User: What surface of the target does the binder cover?

Expert: It lies across strands and loops of RimI, the ribosomal protein S18 acetylase from Cruoricaptor ignavus, and reaches some neighboring helical residues. That surface mixes charged, polar and hydrophobic side chains.

User: The design is an 81-residue minibinder, and these are the starting sequences.

Target: MDFQKVKPENPALILEIFSAYSKTFPEEERRDEAQFSAILQNEKAAVFSIQGDFENIGYIVIWKLSDFYFIEHFEVYEKFRSKGFGSKILAKISDIFPKIILESEPSHLNKIAENRIKFYEKNGFKIIDKHYLQPSYRNDNHQVLLFLMANFSTENLDEIKDEIFRTVYSKTT

Binder: QDDFKGLSKPTDPESRVKRFAFQLKDAVQRGKLPDNFEDALKELKEQGEKHITDPEKRKKFEAFYKDLKKAAKEVRAEQAQ

The two are predicted to dock like this:
């Protein structure tokens, strides 16, 4: 499998990814179309299309922060799920970007969320904050309770969260 | 310059064909075909026929190539002389 950085000048690929993204993530947990397109021009961010045998199998939205990388969104398309692609992708990403932080739905929410936490734990991630409040993507005070997970030993959790909020969610604290 | 380095360079011929295929697809999707693009399409077809030997992968390659060639013709028509 290979990773293709999505270019702002490739509208067909952007549309393919955003179409899947907007169906997978509720409006309150994702960027709208304009916000998503803006990522493609942000030097701290990238969207990669993930490619298998002549098919796009998923995508990842990833940010380079001061001392770690942050995965904002990661999806294996439904057709390719439960075939081990998720673990292979995380292994490849971890080889390229050794320090990763991500958000995941709390394990007590439902079976899908529980299985997703177990999937990340199997891939070297640990929960580092069970009280993480994701800022709104909108101009409101909405917050979403998520678990924050990392594949490395973390210190100064408040500083980590402040940087995520400022850089990824454009929020001041 | 780009801190989001992709995977390491492919070392086997099949992986090189797959990367080449998606490079050509990206060019078509961006609508920016160089004058020699049809030569690149011929090279992709030749390399695919040579190195994609698994029957199931061969079917995927042939479908990909057919769609890519069709899309390139459409871009050329939009560039119309």
């Amino acid at each position: 499998m290979d990773f293709q950085k999505v270019k702002p000048e490739n509208p067909a690929l952007i549309l393919e990814i955003f179409s899947a993204y907007s169906k997978t993530f509720p409006e309150e947990e994702r960027r709208d179309e304009a916000q998503f397109s803006a990522i493609l021009q942000n030097e701290k961010a990238a969207v990669f299309s993930i490619q298998g045998d002549f098919e796009n199998i998923g995508y990842i939205v990833i940010w380079k922060l001061s001392d770690f990388y942050f995965i904002e969104h990661f999806e294996v398309y439904e057709k390719f799920r439960s075939k081990g692609f998720g673990s292979k992708i995380l292994a490849k990403i971890s080889d390229i970007f050794p320090k990763i932080i991500l958000e995941s739905e709390p394990s007590h929410l439902n079976k899908i969320a529980e299985n997703r936490i177990k999937f990340y734990e199997k891939n070297g991630f640990k929960i580092i904050d069970k009280h993480y409040l994701q800022p709104s993507y909108r101009n409101d005070n909405h917050q979403v309770l998520l678990f924050l997970m990392a594949n490395f030993s973390t210190e100064n959790l408040d500083e980590i969260k402040d940087e995520i909020f400022r850089t990824v969610y454009s929020k001041t604290t | 310059q780009d801190d989001f380095k992709g995977l390491s360079k492919p070392t086997d011929p099949e992986s090189r064909v797959k990367r080449f295929a998606f490079q050509l697809k990206d060019a078509v999707q961006r609508g920016k075909l160089p004058d020699n693009f049809e030569d690149a399409l011929k090279e992709l077809k030749e390399q695919g026929e040579k190195h994609i030997t698994d029957p199931e992968k061969r079917k995927k390659f042939e479908a990909f190539y057919k769609d890519l060639k069709k899309a390139a013709k459409e871009v050329r028509a939009e560039q119309a002389q």

Where do the outcomes come from?

Expert: Structures and binding changes alike come from a computational model, not from measurement. Each mutant is compared with the incumbent, the best design so far.

User: Would the binder mutant D3A outcompete the starting design?

Expert: Plausibly not; they are predicted to be evenly matched, so the incumbent stays. In the binder's opening loop, D3 forms a salt bridge with target K64. Alanine gives that up but still touches K64 and gains a backbone hydrogen bond to target Y69, while binder R30 loses contact with target K7. The salt bridge seems dispensable.

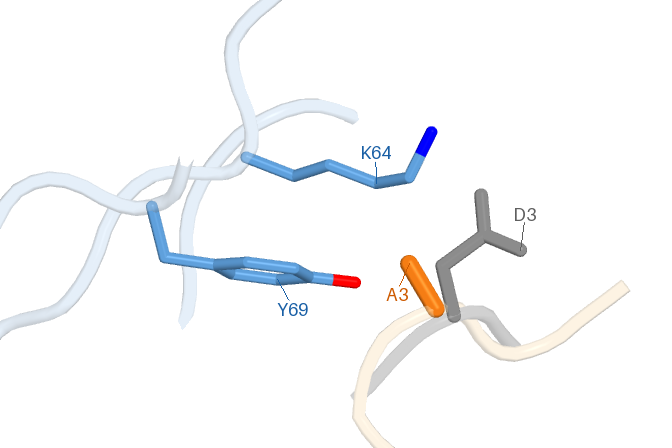
D3A beside target K64 and Y69, with the old side chain gray, the new one orange and target residues blue. In every panel, a dashed line is a polar contact in that particular model; a bond that most other predictions lack is treated as absent in the text.

User: If F64L were the only difference, would binding remain the same?

Expert: No, it is predicted to decrease. Binder F64, in helix 3, rests against target F54, and the leucine mutant has no reliable docked structure. Leucine is hydrophobic too, but may not replace a broad aromatic face.

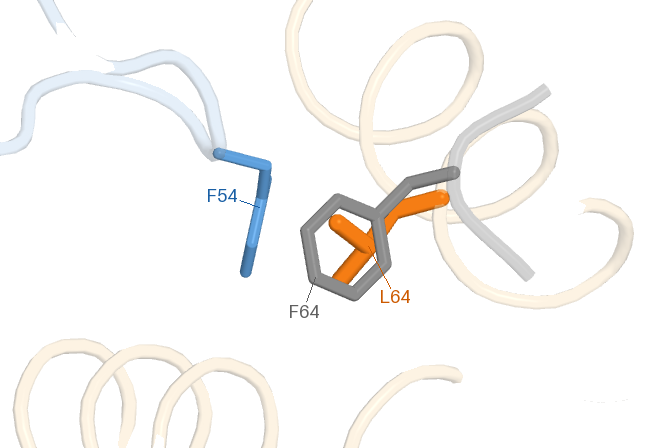
F64L beside target F54.

User: Is Q29L a gain, a loss or neutral?

Expert: A predicted loss. Binder Q29, in helix 1, hydrogen-bonds to target N10 and lies against N10 and A12. Leucine's side chain cannot make that bond, and the mutant's placement becomes uncertain.

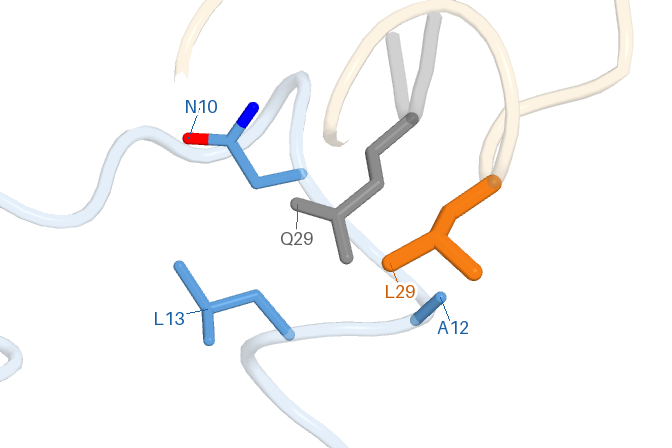
Q29L near target N10, A12 and L13.

User: Your verdict on Q29V: tighter, looser or the same?

Expert: Looser, in the prediction, with no trustworthy complex. Valine lacks the amide that engages target N10, and its shorter, branched side chain is also less suited to a helix.

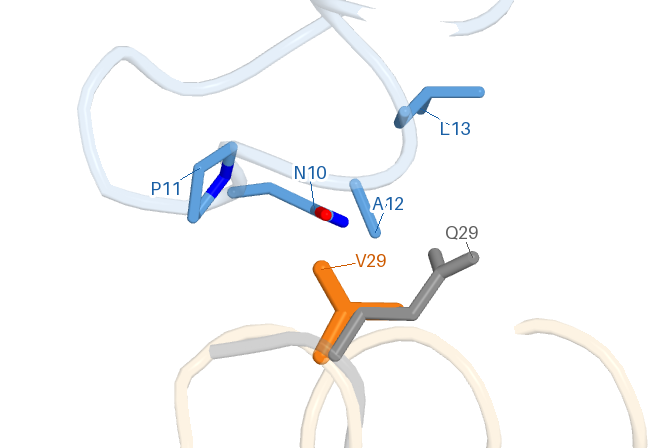
Q29V laid onto the earlier design's pose, near target N10, P11, A12 and L13.

User: Would D26E outcompete the incumbent?

Expert: No, it is expected to lose. Binder D26, in helix 1, hydrogen-bonds to target Q4 and N10 and forms a salt bridge with target K7. Glutamate keeps the charge, yet the docking becomes unreliable. Its extra carbon may push the carboxylate out of register with those partners.

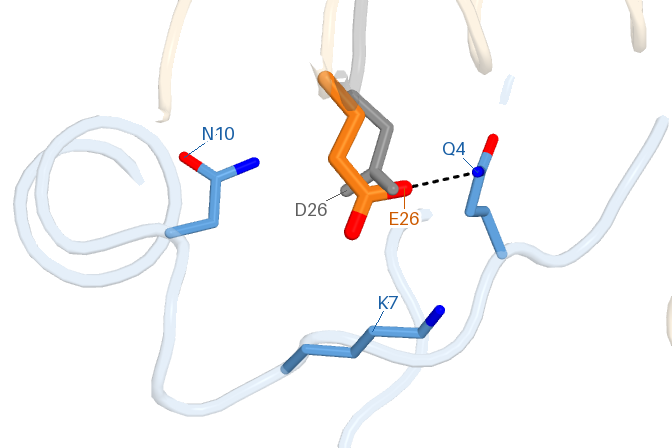
D26E near target Q4, K7 and N10.

User: With Q29M alone, would binding hold steady?

Expert: No, modelled binding falls, and no clear arrangement emerges. Methionine is flexible and roughly as long as glutamine. Taken with leucine and valine, it suggests that the hydrogen bond to target N10 matters more than filling the space.

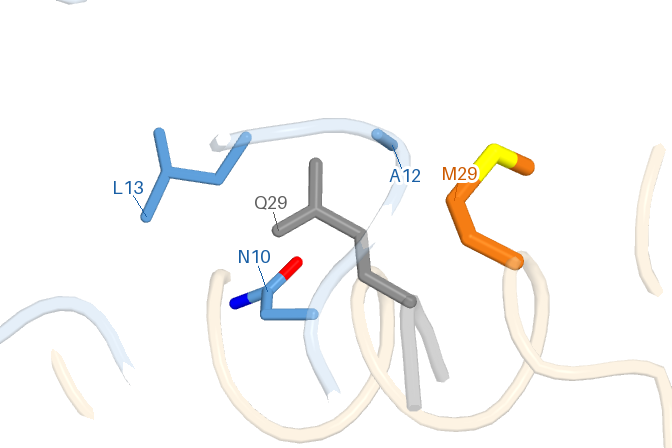
Q29M near target N10, A12 and L13.

User: How would you label K5P?

Expert: A computed loss, without a dependable complex. Binder K5 has no persistent target contact, so the contacts do not explain it. Proline might restrict the opening loop, though losing the lysine itself could also matter.

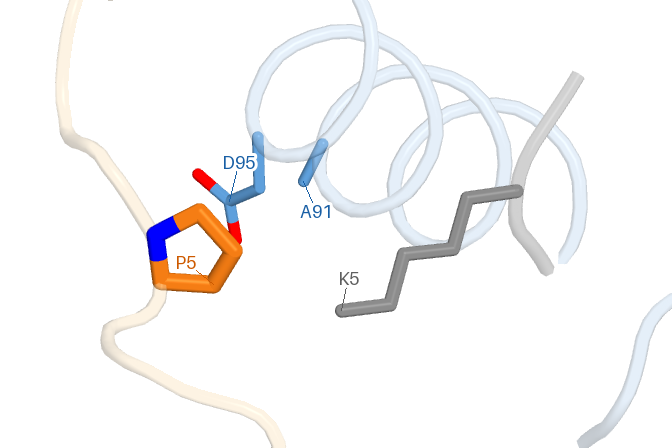
K5P laid onto the earlier design's pose, near target A91 and D95.

User: Is F4E tighter, looser or the same?

Expert: Predicted tighter, and it becomes the incumbent. Binder F4, in the opening loop, nestles among target K44, A45, A46, F48, I62, Y69 and F97, a largely hydrophobic patch. Glutamate makes no lasting contact, and binder D3 also lets go of target K64. These lost contacts do not explain the gain, but they suggest the binder can manage without that patch.

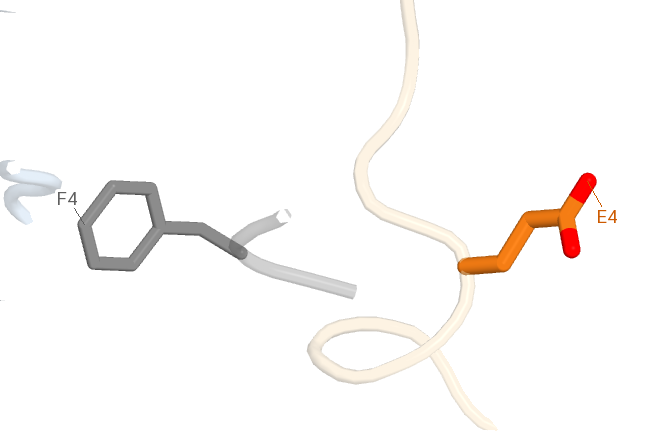
F4E, with the old binder laid onto the new pose and no target residue close enough to draw.

User: Would F64L outcompete this incumbent?

Expert: No, it is predicted to lose by a wide margin. The binder again gives up a ring that meets target F54, and cannot be placed reliably. With position 4 disengaged, it may depend more heavily on that contact.

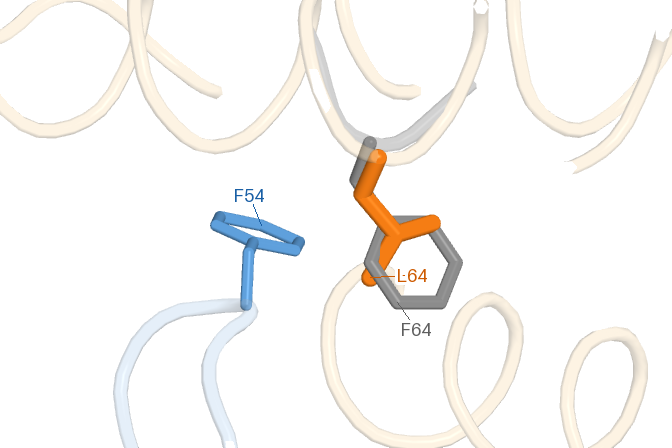
F64L next to target F54.

User: If only K60E were added, would binding stay the same?

Expert: No, a large decrease is predicted. Binder K60, in helix 3, lies along target F54 and forms a salt bridge with target E55. The mutant has no convincing docked structure, probably because glutamate brings negative charge to a loop already carrying D53 and E55.

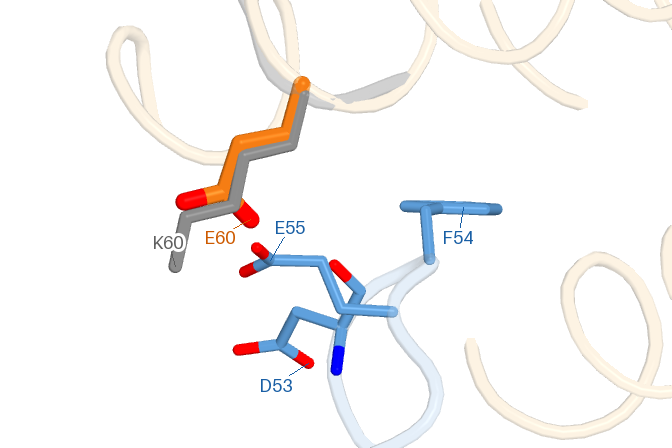
K60E laid onto the earlier design's pose, near target D53, F54 and E55.

User: Gain, loss or neutral for K18R+F22Y+Q29M+R30K?

Expert: A large predicted loss, with the placement unresolved. All four edits are in helix 1. Binder K18 pairs with target D53 and touches F54; binder F22 meets target Q51, F54 and E55; binder Q29 bonds to target N10; and binder R30 lies over target K7, E9 and N10. Even chemically similar replacements can alter reach and fit. Q29M has already fared poorly alone, but the blame here cannot be divided.

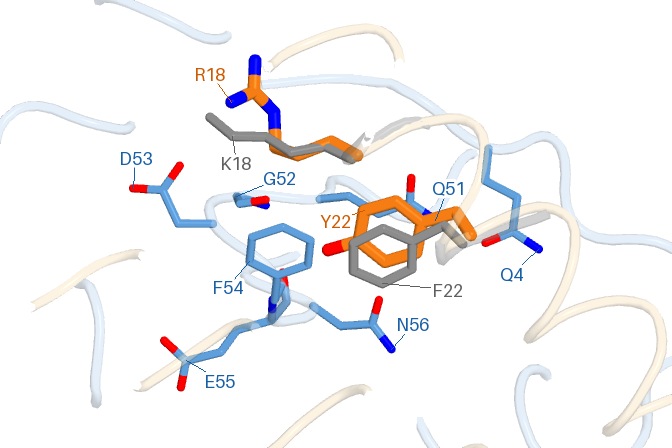
F22Y and K18R laid onto the earlier design's pose, near target Q4 and the stretch from Q51 to N56.

User: What is the verdict on K5E?

Expert: Looser, by prediction, and its docking is uncertain. In the incumbent, binder K5 only grazes target Y69 and I96, which explains little. Both proline and glutamate remove its positive charge, so that charge may help indirectly.

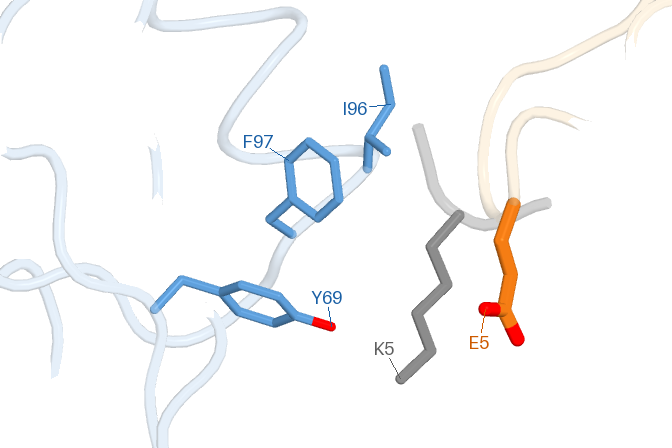
K5E near target Y69, I96 and F97.

User: Would S15E beat the incumbent?

Expert: Yes, it is predicted to, and it takes over, carrying F4E along. Binder S15, in helix 1, has no regular target contact. Glutamate just brushes target M1, while binder K60 gains close contact with its salt-bridge partner, target E55. Glutamate's greater preference for helices may contribute, since such small contact changes hardly account for the gain.

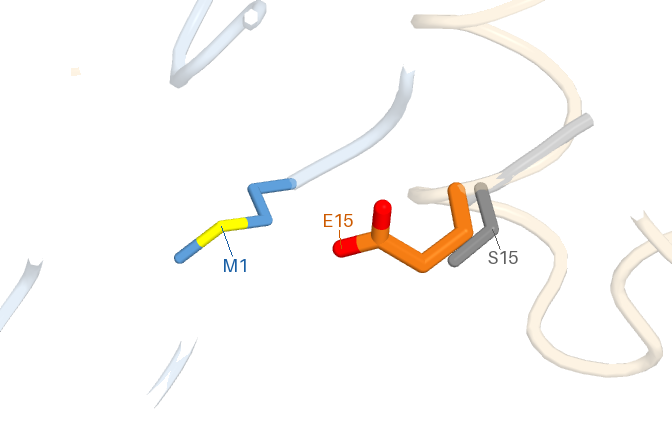
S15E beside target M1.

User: If D3A were the only change now, would binding remain the same?

Expert: Yes, about the same is expected, and the incumbent stays. Binder D3 has no stable contact in this design. Alanine settles against target F48 and F97, while binder K60 loses its close fit to target E55. The small hydrophobic contact brings no net benefit.

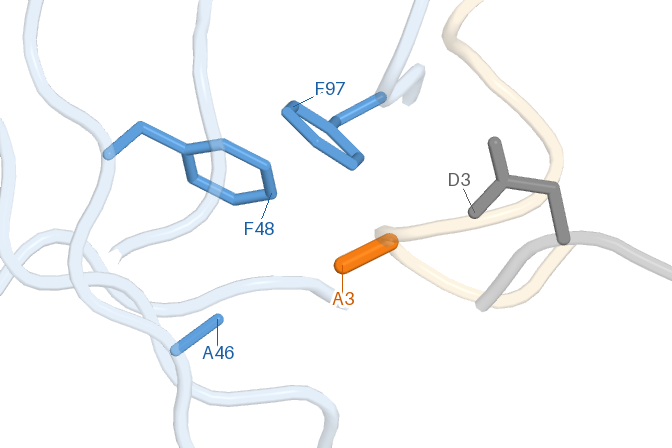
D3A near target A46, F48 and F97, with the old binder laid onto the new pose.

User: Which label fits D26E+Q29F+K60E+F64Y?

Expert: Loss, and a large one in the model, with no credible complex. The edits disturb binder D26 and Q29 around target N10, and binder K60 and F64 around target F54. D26E and K60E have each lost alone, and phenylalanine lacks glutamine's amide. The effect of the added hydroxyl in F64Y cannot be separated out.

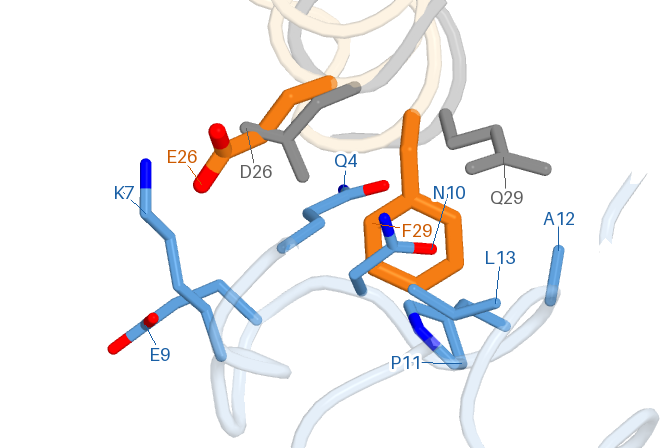
Q29F and D26E laid onto the earlier design's pose, near target Q4, K7 and E9 through L13.

User: Tighter, looser or the same for E4W?

Expert: Predicted looser. Binder E4 stays clear of the target, whereas tryptophan covers the patch that phenylalanine occupied and also reaches target K5, W63 and K64. Meanwhile, binder V17 loses contact with target F54, and binder K60 fits less closely against target E55. Filling the patch may come at a cost to the fit around F54.

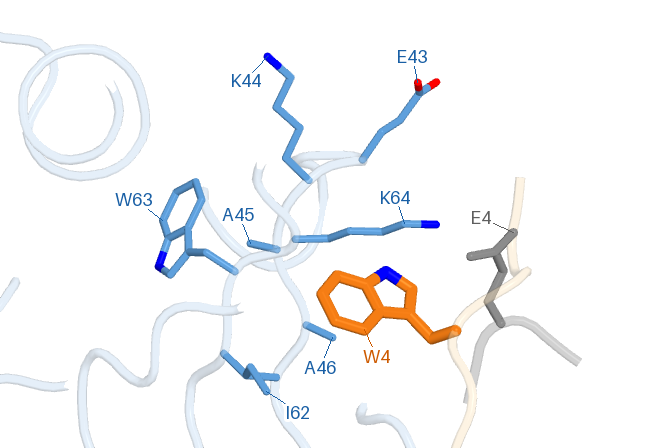
E4W near target E43 through A46, I62, W63 and K64.

User: Would D3A+E4W+S8A+F20M outcompete the incumbent?

Expert: Yes, it is predicted to win, and it becomes the incumbent. Binder W4 covers the same patch and now hydrogen-bonds to the backbone of target A45. Binder A3 skims target K64, and binder D2 gains a salt bridge with target K5, although binder K60 again loses its close fit to target E55. Neither loop position 8 nor helix 1 position 20 holds a target contact before or after.

Alone, D3A is neutral and E4W loses, so no single edit earns the credit. The combination may let the loop seat the tryptophan better.

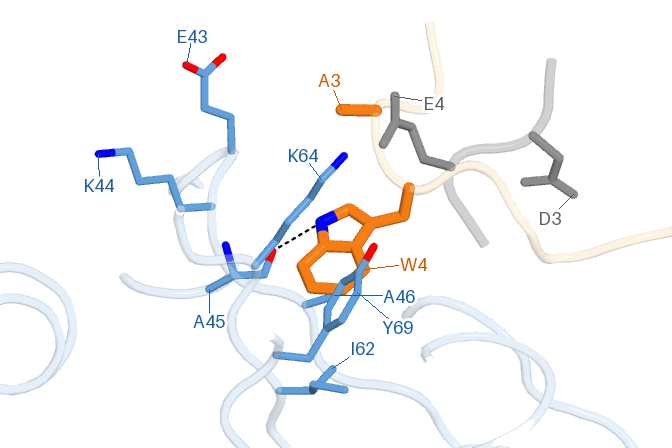
E4W and D3A near target E43 through A46, I62, K64 and Y69.

User: With E14K as the only difference, would binding stay the same?

Expert: Yes, it is predicted to be about the same, so the incumbent stays. Binder E14, in helix 1, sits near the like-charged target D53. Lysine removes that pairing but finds no lasting partner, while binder K57 gains a salt bridge with D53. The apparent repulsion probably costs little.

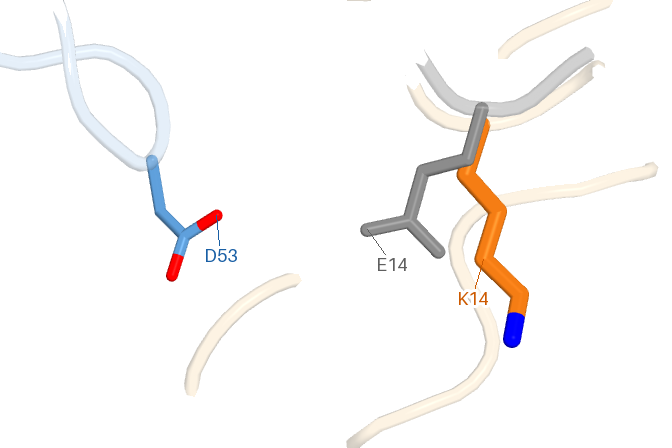
E14K near target D53.

User: Which design comes out best overall?

Expert: The one carrying D3A+F4W+S8A+S15E+F20M relative to the start. It is predicted to bind far better than the starting design, with a confidently modelled interface.

Final binder: QDAWKGLAKPTDPEERVKRMAFQLKDAVQRGKLPDNFEDALKELKEQGEKHITDPEKRKKFEAFYKDLKKAAKEVRAEQAQ

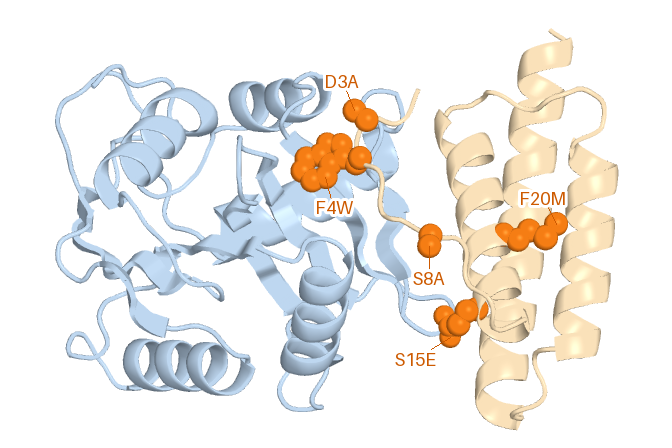
The whole final complex, with the target pale blue, the binder pale orange and side chains that differ from the start as orange spheres.

User: What does this target want from a binder?

Expert: The predictions favor surrounding target F54 with binder A21, F22, I52, F61 and F64, flanked by lysines at 18 and 60 that pair with target D53 and E55. Of these, only F64 and K60 are probed singly, and the results argue against leucine at 64 and negative charge at 60.

Around target Q4, K7 and N10, they favor precise polar contacts: a short aspartate at binder position 26 and glutamine at 29. Avoid lengthening the first or making the second hydrophobic.

The hydrophobic patch around target F48, I62 and F97 depends on context. Tryptophan at binder position 4 is favored there only together with the accompanying edits, so more contact is not automatically better. Elsewhere on the binder, the predictions favor glutamate at 15 and lysine over proline or glutamate at 5, while positions 3 and 14 tolerate the replacements tried.